# Mutating a minibinder against a MarR regulator

The site on the regulatory protein MarR from Spirochaetota posed a mixed chemical problem. Its helices presented nonpolar side chains to be covered, acidic groups lay close beside them, and a loop offered backbone groups for hydrogen bonding. The starting 71-residue minibinder met this surface with two helices and an extended N-terminal tail. All structures and binding effects described here were computed, not measured.

Target sequence: MHQQLCALKDILRSITQLEEAIQATYHISLTEAMVLCAIDGGCRYAHDLAEDVGLSPSRLSRIIAGLERKGLLEREQNREDRRHWQNRPTEAGKTLLVHMKTEGIDIPPALESIILVHEKE

Starting binder: PPKLPFDLRGTRLLLRAVESSQRLVREVFREGLISPALFRRVMSKLDEIATFARNRIRYHERQERRERRNQ

The predicted pose of the binder on its target:
Amino acid sequence: MHQQLCALKDILRSITQLEEAIQATYHISLTEAMVLCAIDGGCRYAHDLAEDVGLSPSRLSRIIAGLERKGLLEREQNREDRRHWQNRPTEAGKTLLVHMKTEGIDIPPALESIILVHEKE
Amino acid sequence: PPKLPFDLRGTRLLLRAVESSQRLVREVFREGLISPALFRRVMSKLDEIATFARNRIRYHERQERRERRNQ
């Protein structure tokens, strides 16, 4: 049995297929989905967000700008007029996040294999 | 086709698969079977998926607590 080789191949295919499924279903990248979910999960300030998601500040800024262009994210000025802007999902962003909860993605074949192996809870 | 909803259960399943995958990739790298460049690329993607999953789980857990209070 080629256990490590097969498992590594399944992992690589799973990542690719997951990225493709998210793009096909929601028209955003995996990185964009990760950032949008982090903001929805409570991580709204840009400096905390970059650290939480493990992106450079410049990379995060580009992802946030892309989400804004797609109408999924908007900046909210802090009422105390601080140097910190808060990010929040738009109504379209909230709708997308609800669709993720209820519909998710079609399970990619390689990911299904990995999930079935670890379905032990 | 079968679906993977990103509700609490589906997202927990995804996270467990990702964490197990991270362990395997670390082991494969420690054994010298993949390059440092490939290791970093794969781990970066797995870390993104894990972050996605953890934040979805956090949100769902908060919403469940709020719904219990509000009836």
């Amino acid at each position: 049995m080629h256990q490590q080789l097969c498992a590594l191949k399944d992992i690589l295919r799973s990542i690719t297929q997951l990225e493709e499924a998210i793009q096909a279903t929601y028209h955003i990248s995996l990185t964009e989905a990760m950032v949008l979910c982090a903001i929805d999960g409570g991580c709204r300030y840009a400096h905390d967000l970059a650290e939480d998601v493990g992106l450079s500040p410049s990379r995060l800024s580009r992802i946030i700008a892309g989400l804004e262009r797609k109408g999924l994210l908007e900046r909210e000025q802090n009422r105390e007029d601080r140097r910190h802007w808060q990010n929040r999902p738009t109504e379209a962003g909230k709708t997308l996040l609800v669709h993720m909860k209820t519909e998710g993605i079609d399970i990619p074949p390689a990911l299904e294999s990995i999930i079935l192996v670890h379905e032990k809870e | 086709p079968p679906k993977l909803p990103f509700d609490l259960r589906g997202t927990r399943l995804l996270l467990r698969a990702v964490e197990s995958s991270q362990r395997l990739v670390r082991e494969v790298f420690r054994e010298g079977l993949i390059s440092p460049a490939l290791f970093r690329r794969v781990m970066s993607k797995l870390d993104e998926i894990a972050t996605f999953a953890r934040n979805r789980i956090r949100y769902h857990e908060r919403q469940e607590r709020r719904e219990r209070r509000n009836q």

Each trial was built on the incumbent, the best design at that point, and only mutations that improved on it were kept.

## Trial 1

Relative to the starting design, aspartate 7 to glutamate with arginine 56 to lysine was predicted to strongly disfavor complex formation. Binder Asp7 had shared a backbone hydrogen bond with target Lys101, and binder Arg56 a salt bridge with target Asp40. Both were lost although the charges were conserved, which suggested that side-chain geometry mattered.

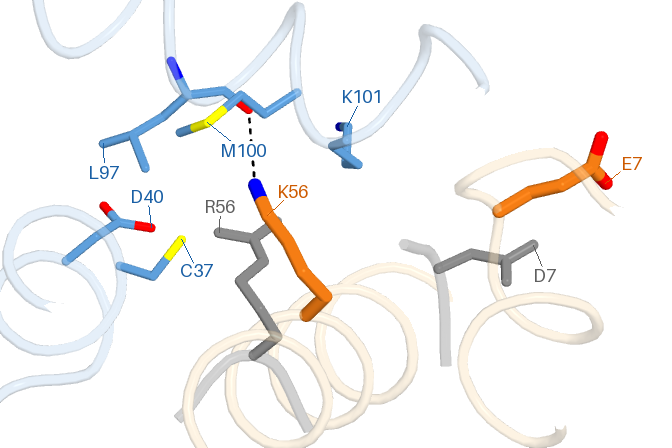
Arginine 56 to lysine and aspartate 7 to glutamate (old side chains gray, new orange) near target Cys37, Asp40 and Lys101 (blue). These views use one predicted model apiece and draw its polar contacts as dashes; the text goes by what most predictions agree on, which may be fewer bonds.

## Trial 2

Leucine 24 to alanine with glutamate 31 to lysine left predicted binding about as it was. The smaller Ala24 gave up target Ala7 and only grazed target Ile11. Binder Lys31 still hydrogen-bonded to target Gln4, whose neutral amide can partner either charge.

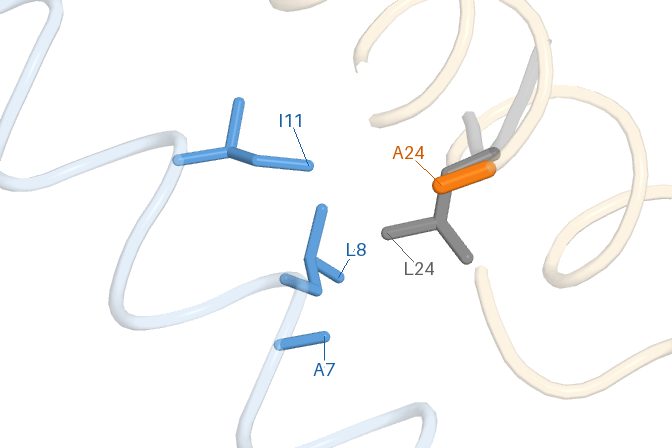
Leucine 24 to alanine beside target Ala7, Leu8 and Ile11.

## Trial 3

The modelled effect of leucine 4 to tryptophan, histidine 60 to tryptophan and arginine 62 to threonine was reduced target engagement. The pose shifted, and Trp4 lay against target Leu18, Leu30 and Ile105 rather than Ile107 and Ile115. Binder Phe6 lost its backbone bond to target Met100, perhaps displaced by the bulky indole. Binder positions 60 and 62 released target Lys101 and Gly41.

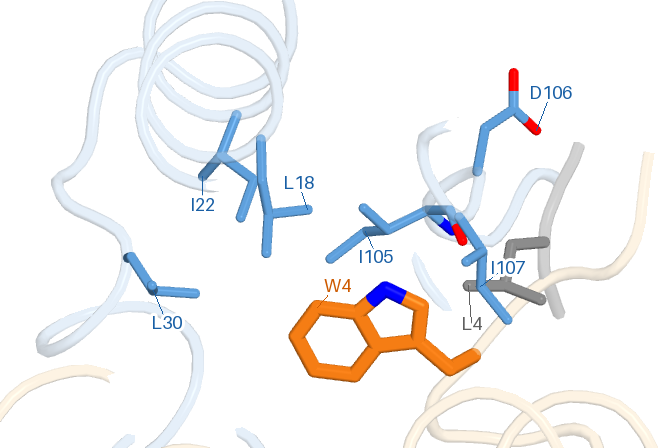
Leucine 4 to tryptophan near target Leu18, Leu30 and Ile105, with the old binder overlaid on the new pose.

## Trial 4

Aspartate 7 to tyrosine with leucine 33 to glutamate gave a binder predicted to be greatly impaired. Tyr7 lost the backbone bond to target Lys101, while binder Glu33 remained marginal near the target's N-terminus. Binder Glu48 also left target Thr31, and new contacts elsewhere apparently did not compensate.

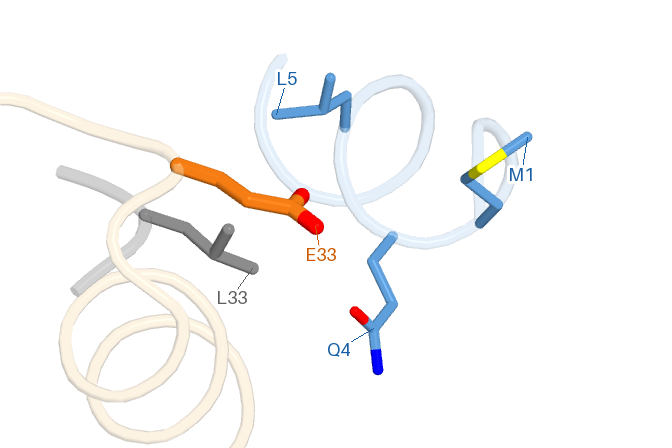
Leucine 33 to glutamate beside target Met1, Gln4 and Leu5.

## Trial 5

Proline 5 to glycine, phenylalanine 6 to glutamate and threonine 51 to isoleucine were together predicted to disfavor complex formation. Phe6 had rested against target Met100, Gly104 and Ile105, but the charged Glu6 found no lasting partner. The tail, probably more flexible with glycine, also lost contacts to target Asp106 and Ile107. Binder Ile51 kept threonine's neighbors, target Met34 and Val53.

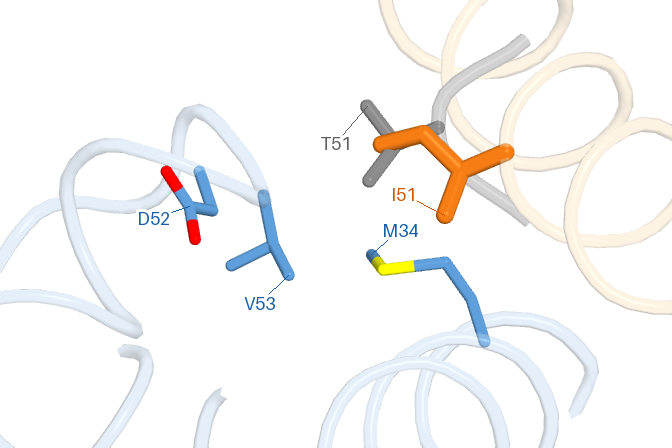
Threonine 51 to isoleucine beside target Met34, Asp52 and Val53.

## Trial 6

Lysine 3 to leucine with phenylalanine 6 to leucine greatly weakened predicted binding. Neutral Leu3 could not keep the salt bridge to target Asp106, and binder Leu6 merely brushed target Gly104, suggesting that hydrophobicity alone did not replace the ring. The salt bridge between binder Arg56 and target Asp40 also disappeared.

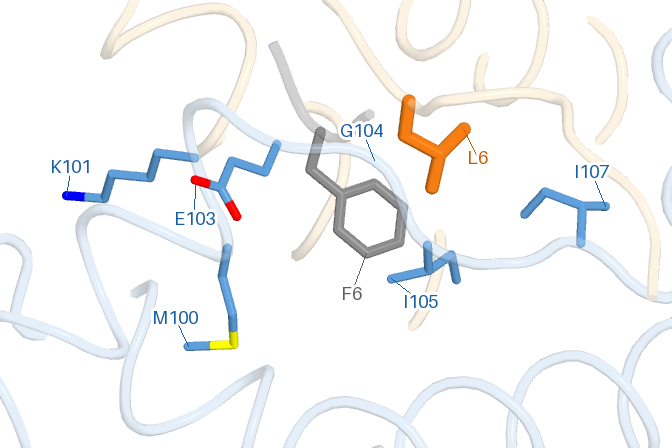
Phenylalanine 6 to leucine near target Met100, Gly104 and Ile105.

## Trial 7

With leucine 14 to histidine, lysine 45 to phenylalanine and asparagine 55 to serine, computed target engagement fell far below the incumbent's. The original residues had supplied, respectively, nonpolar contact with target Leu111, a salt bridge to target Glu19, and contact with target Cys37 and Ala38. The variant could not be placed reliably, so no new contacts could explain the result.

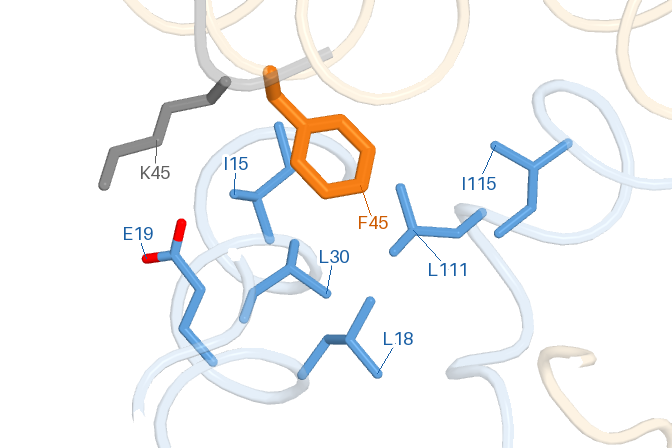
Lysine 45 to phenylalanine, drawn with target Ile15, Leu18 and Glu19.

## Trial 8

For alanine 17 to leucine with phenylalanine 52 to leucine, the predicted verdict was an impaired binder. Leu17 reached target Leu111 and Ile114, but the pose shifted. Binder Phe52 had sat among target Ala33, Met34, Cys37 and Met100, whereas its replacement met target Met34, Val53 and Leu55. The ring may have held the second helix in register.

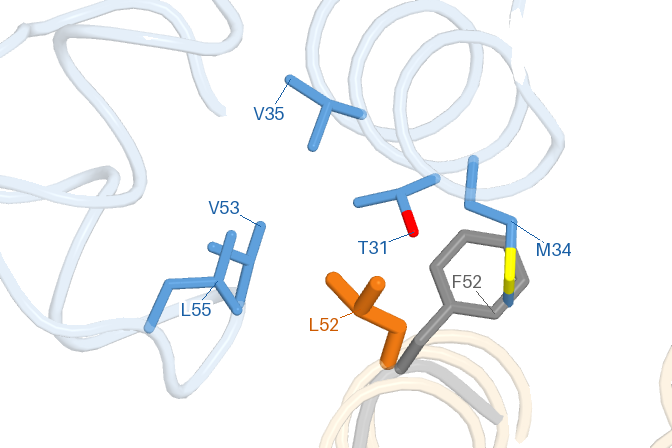
Phenylalanine 52 to leucine near target Met34, Val53 and Leu55, with the old binder overlaid on the new pose.

## Trial 9

Relative to the incumbent, aspartate 7 to tyrosine with serine 21 to valine was expected to strongly disfavor the complex. Asp7 had bonded to the backbone of target Lys101, and binder Ser21 had touched target Ile11. No trustworthy arrangement emerged, leaving the cause open, although replacing Asp7 had again accompanied a large decline.

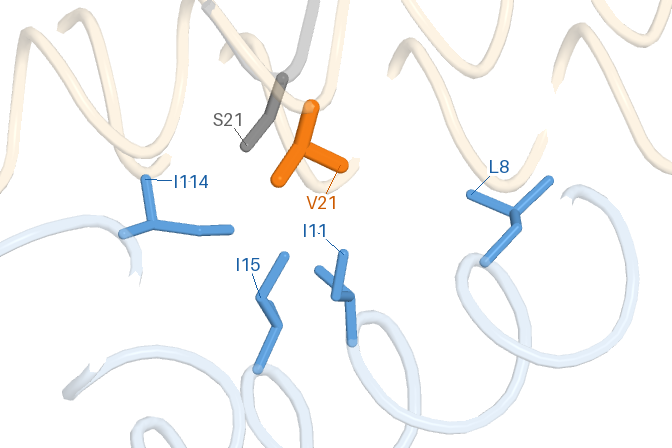
Serine 21 to valine, drawn with target Leu8, Ile11 and Ile15.

## Trial 10

Proline 2 to glutamate, lysine 3 to threonine and leucine 24 to phenylalanine sharply weakened modelled binding. Phe24 spread across target Gln4, Ala7, Leu8 and Ile11, but the tail lost its salt bridge to target Asp106 and its backbone bonds to target Met100, Ile105 and Ile107. A more negative tail plausibly suited this acidic region poorly.

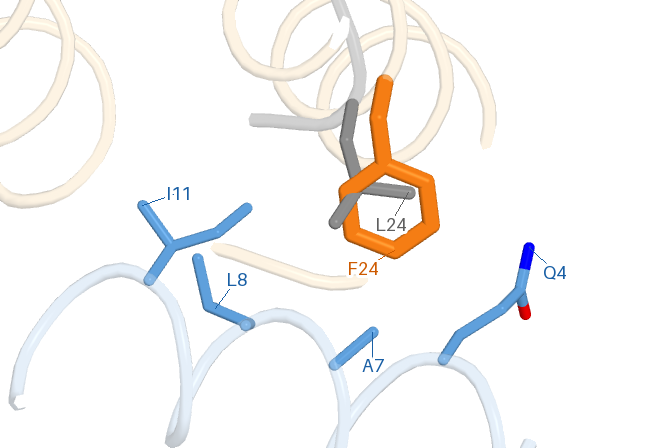
Leucine 24 to phenylalanine beside target Gln4, Ala7, Leu8 and Ile11.

## Trial 11

The computed effect of glutamate 27 to phenylalanine with isoleucine 34 to methionine was greatly reduced engagement. The new side chains made fuller contact with target Gln4 and Leu8, respectively, while binder Glu48 and His60 lost packing against target Thr31 and Lys101. These modest changes did not explain so large a decline.

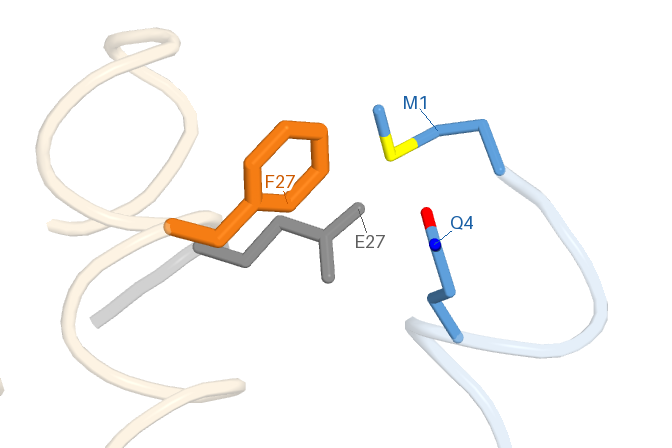
Glutamate 27 to phenylalanine beside target Met1 and Gln4.

## Trial 12

Lysine 3 to valine with alanine 17 to tyrosine gave a binder predicted to be roughly equivalent. Val3 traded the salt bridge to target Asp106 for contact with target Ile105. Binder Tyr17 reached further than alanine, hydrogen-bonding to target Ser14 and meeting target Leu111 and Ile114. Gains and losses may have cancelled, and the incumbent stayed.

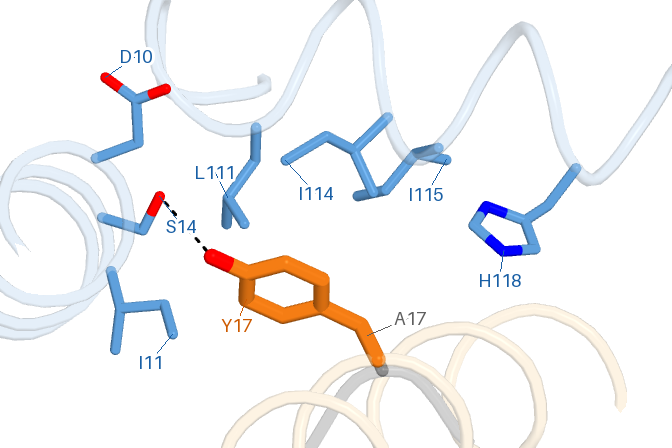
Alanine 17 to tyrosine near target Ser14, Leu111 and Ile114.

## Trial 13

Relative to the incumbent, proline 2 to arginine with lysine 45 to arginine was predicted to favor complex formation. Arg2 kept the backbone bond to target Ile107, lay against that residue and added a salt bridge to target Glu119. Binder Arg45 retained target Ile15 and Glu19 while adding a hydrogen bond to target Thr16. Arginine's reach and multiple donors probably helped, though neither mutation was tested alone. Both were carried forward.

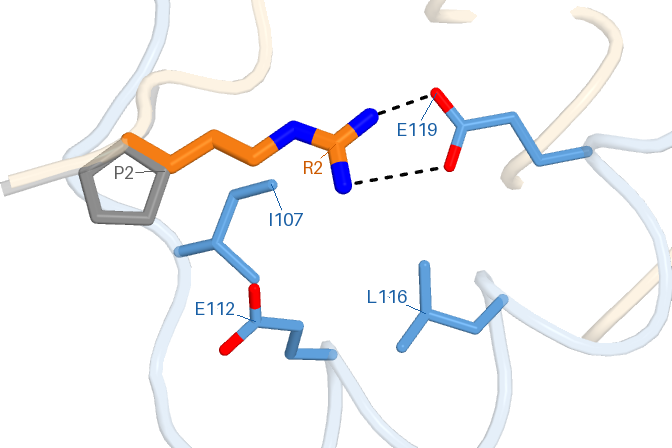
Proline 2 to arginine near target Ile107 and Glu119.

## Trial 14

Leucine 4 to lysine, aspartate 7 to methionine and arginine 62 to proline left predicted binding far weaker than the new incumbent's. No dependable complex was obtained, so any explanation was tentative. Lysine put a charge where leucine had covered target Ile107 and Ile115, binder Asp7 was again removed, and proline could have disrupted the second helix.

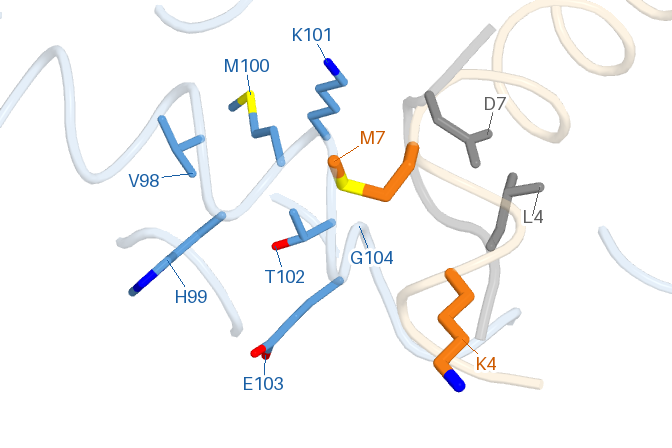
Leucine 4 to lysine and aspartate 7 to methionine, overlaid on the earlier pose near target Met100, Lys101 and Gly104.

## Trial 15

The modelled effect of glutamate 48 to lysine, asparagine 55 to leucine and tyrosine 59 to alanine was improved target engagement. Lys48 kept the hydrogen bond to target Thr31 and added contact with target Leu30. Binder Leu55 covered target Met34 as well as Cys37 and Ala38, a nonpolar patch that probably suited leucine better than an amide. Binder Ala59 still touched target Asp40. The contributions could not be separated, and all three entered the incumbent.

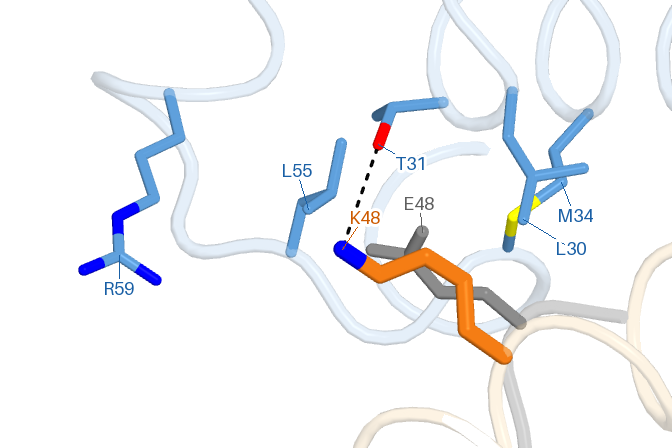
Glutamate 48 to lysine beside target Leu30, Thr31 and Met34.

## Trial 16

For proline 1 to serine with valine 42 to alanine, the predicted verdict was a comparable binder. The smaller residues only skimmed their former partners, target Asp106 and Leu12, and binder His60 left target Lys101. These contacts seemed to contribute little, and neither mutation was kept.

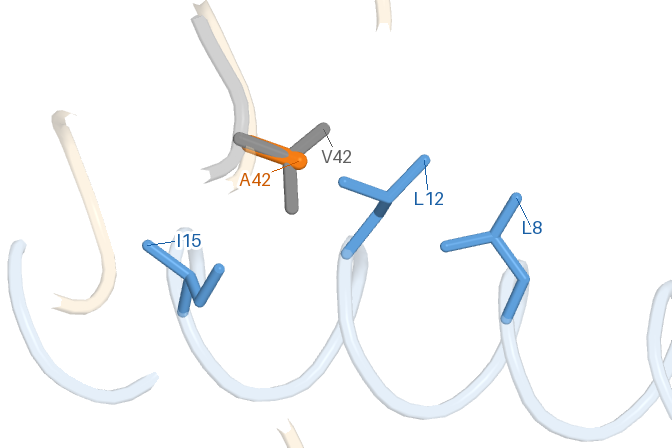
Valine 42 to alanine beside target Leu8, Leu12 and Ile15.

## The resulting design

The best design overall came from trial 15 and carried Arg2, Arg45, Lys48, Leu55 and Ala59. It was predicted to bind better than the start, with a confidently modelled interface.

Final binder: PRKLPFDLRGTRLLLRAVESSQRLVREVFREGLISPALFRRVMSRLDKIATFARLRIRAHERQERRERRNQ

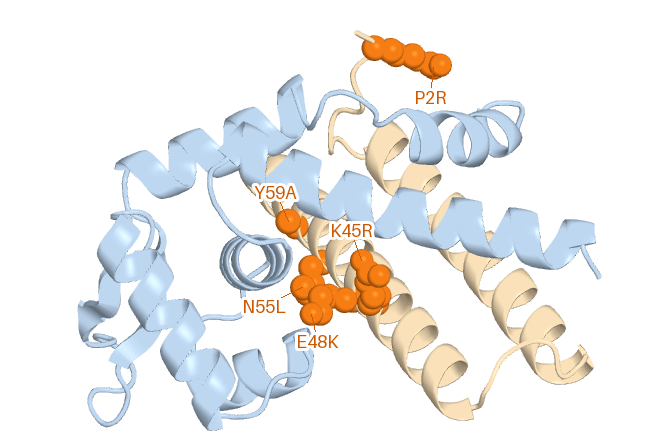
The final complex, with the target pale blue, the binder pale orange and the mutated side chains as orange spheres.

## What this target wants from a binder

The predictions favored a tail whose positions 2, 4, 6 and 7 paired with the backbone of target Ile107, Ile105, Met100 and Lys101. Its preferred side chains were arginine at 2, reaching target Glu119, nonpolar leucine at 4, aromatic phenylalanine at 6 and aspartate at 7. Backbone contact alone did not explain that last preference.

Along the binder's second helix, they favored nonpolar Leu46, Ile49, Phe52 and Leu55 over the surface formed by target Ile11, Ile15, Leu18, Met34 and Cys37. Long, basic binder residues at 45, 48 and 56 served target Glu19, Thr31 and Asp40, while binder positions 24, 42 and 59 tolerated alanine.

The changes to avoid were those that loosened the tail or replaced binder Leu4, Phe6, Asp7 or Phe52, and extra bulk near target Gln4 came with no predicted benefit. Because every trial combined mutations, these preferences for individual positions remained inferences.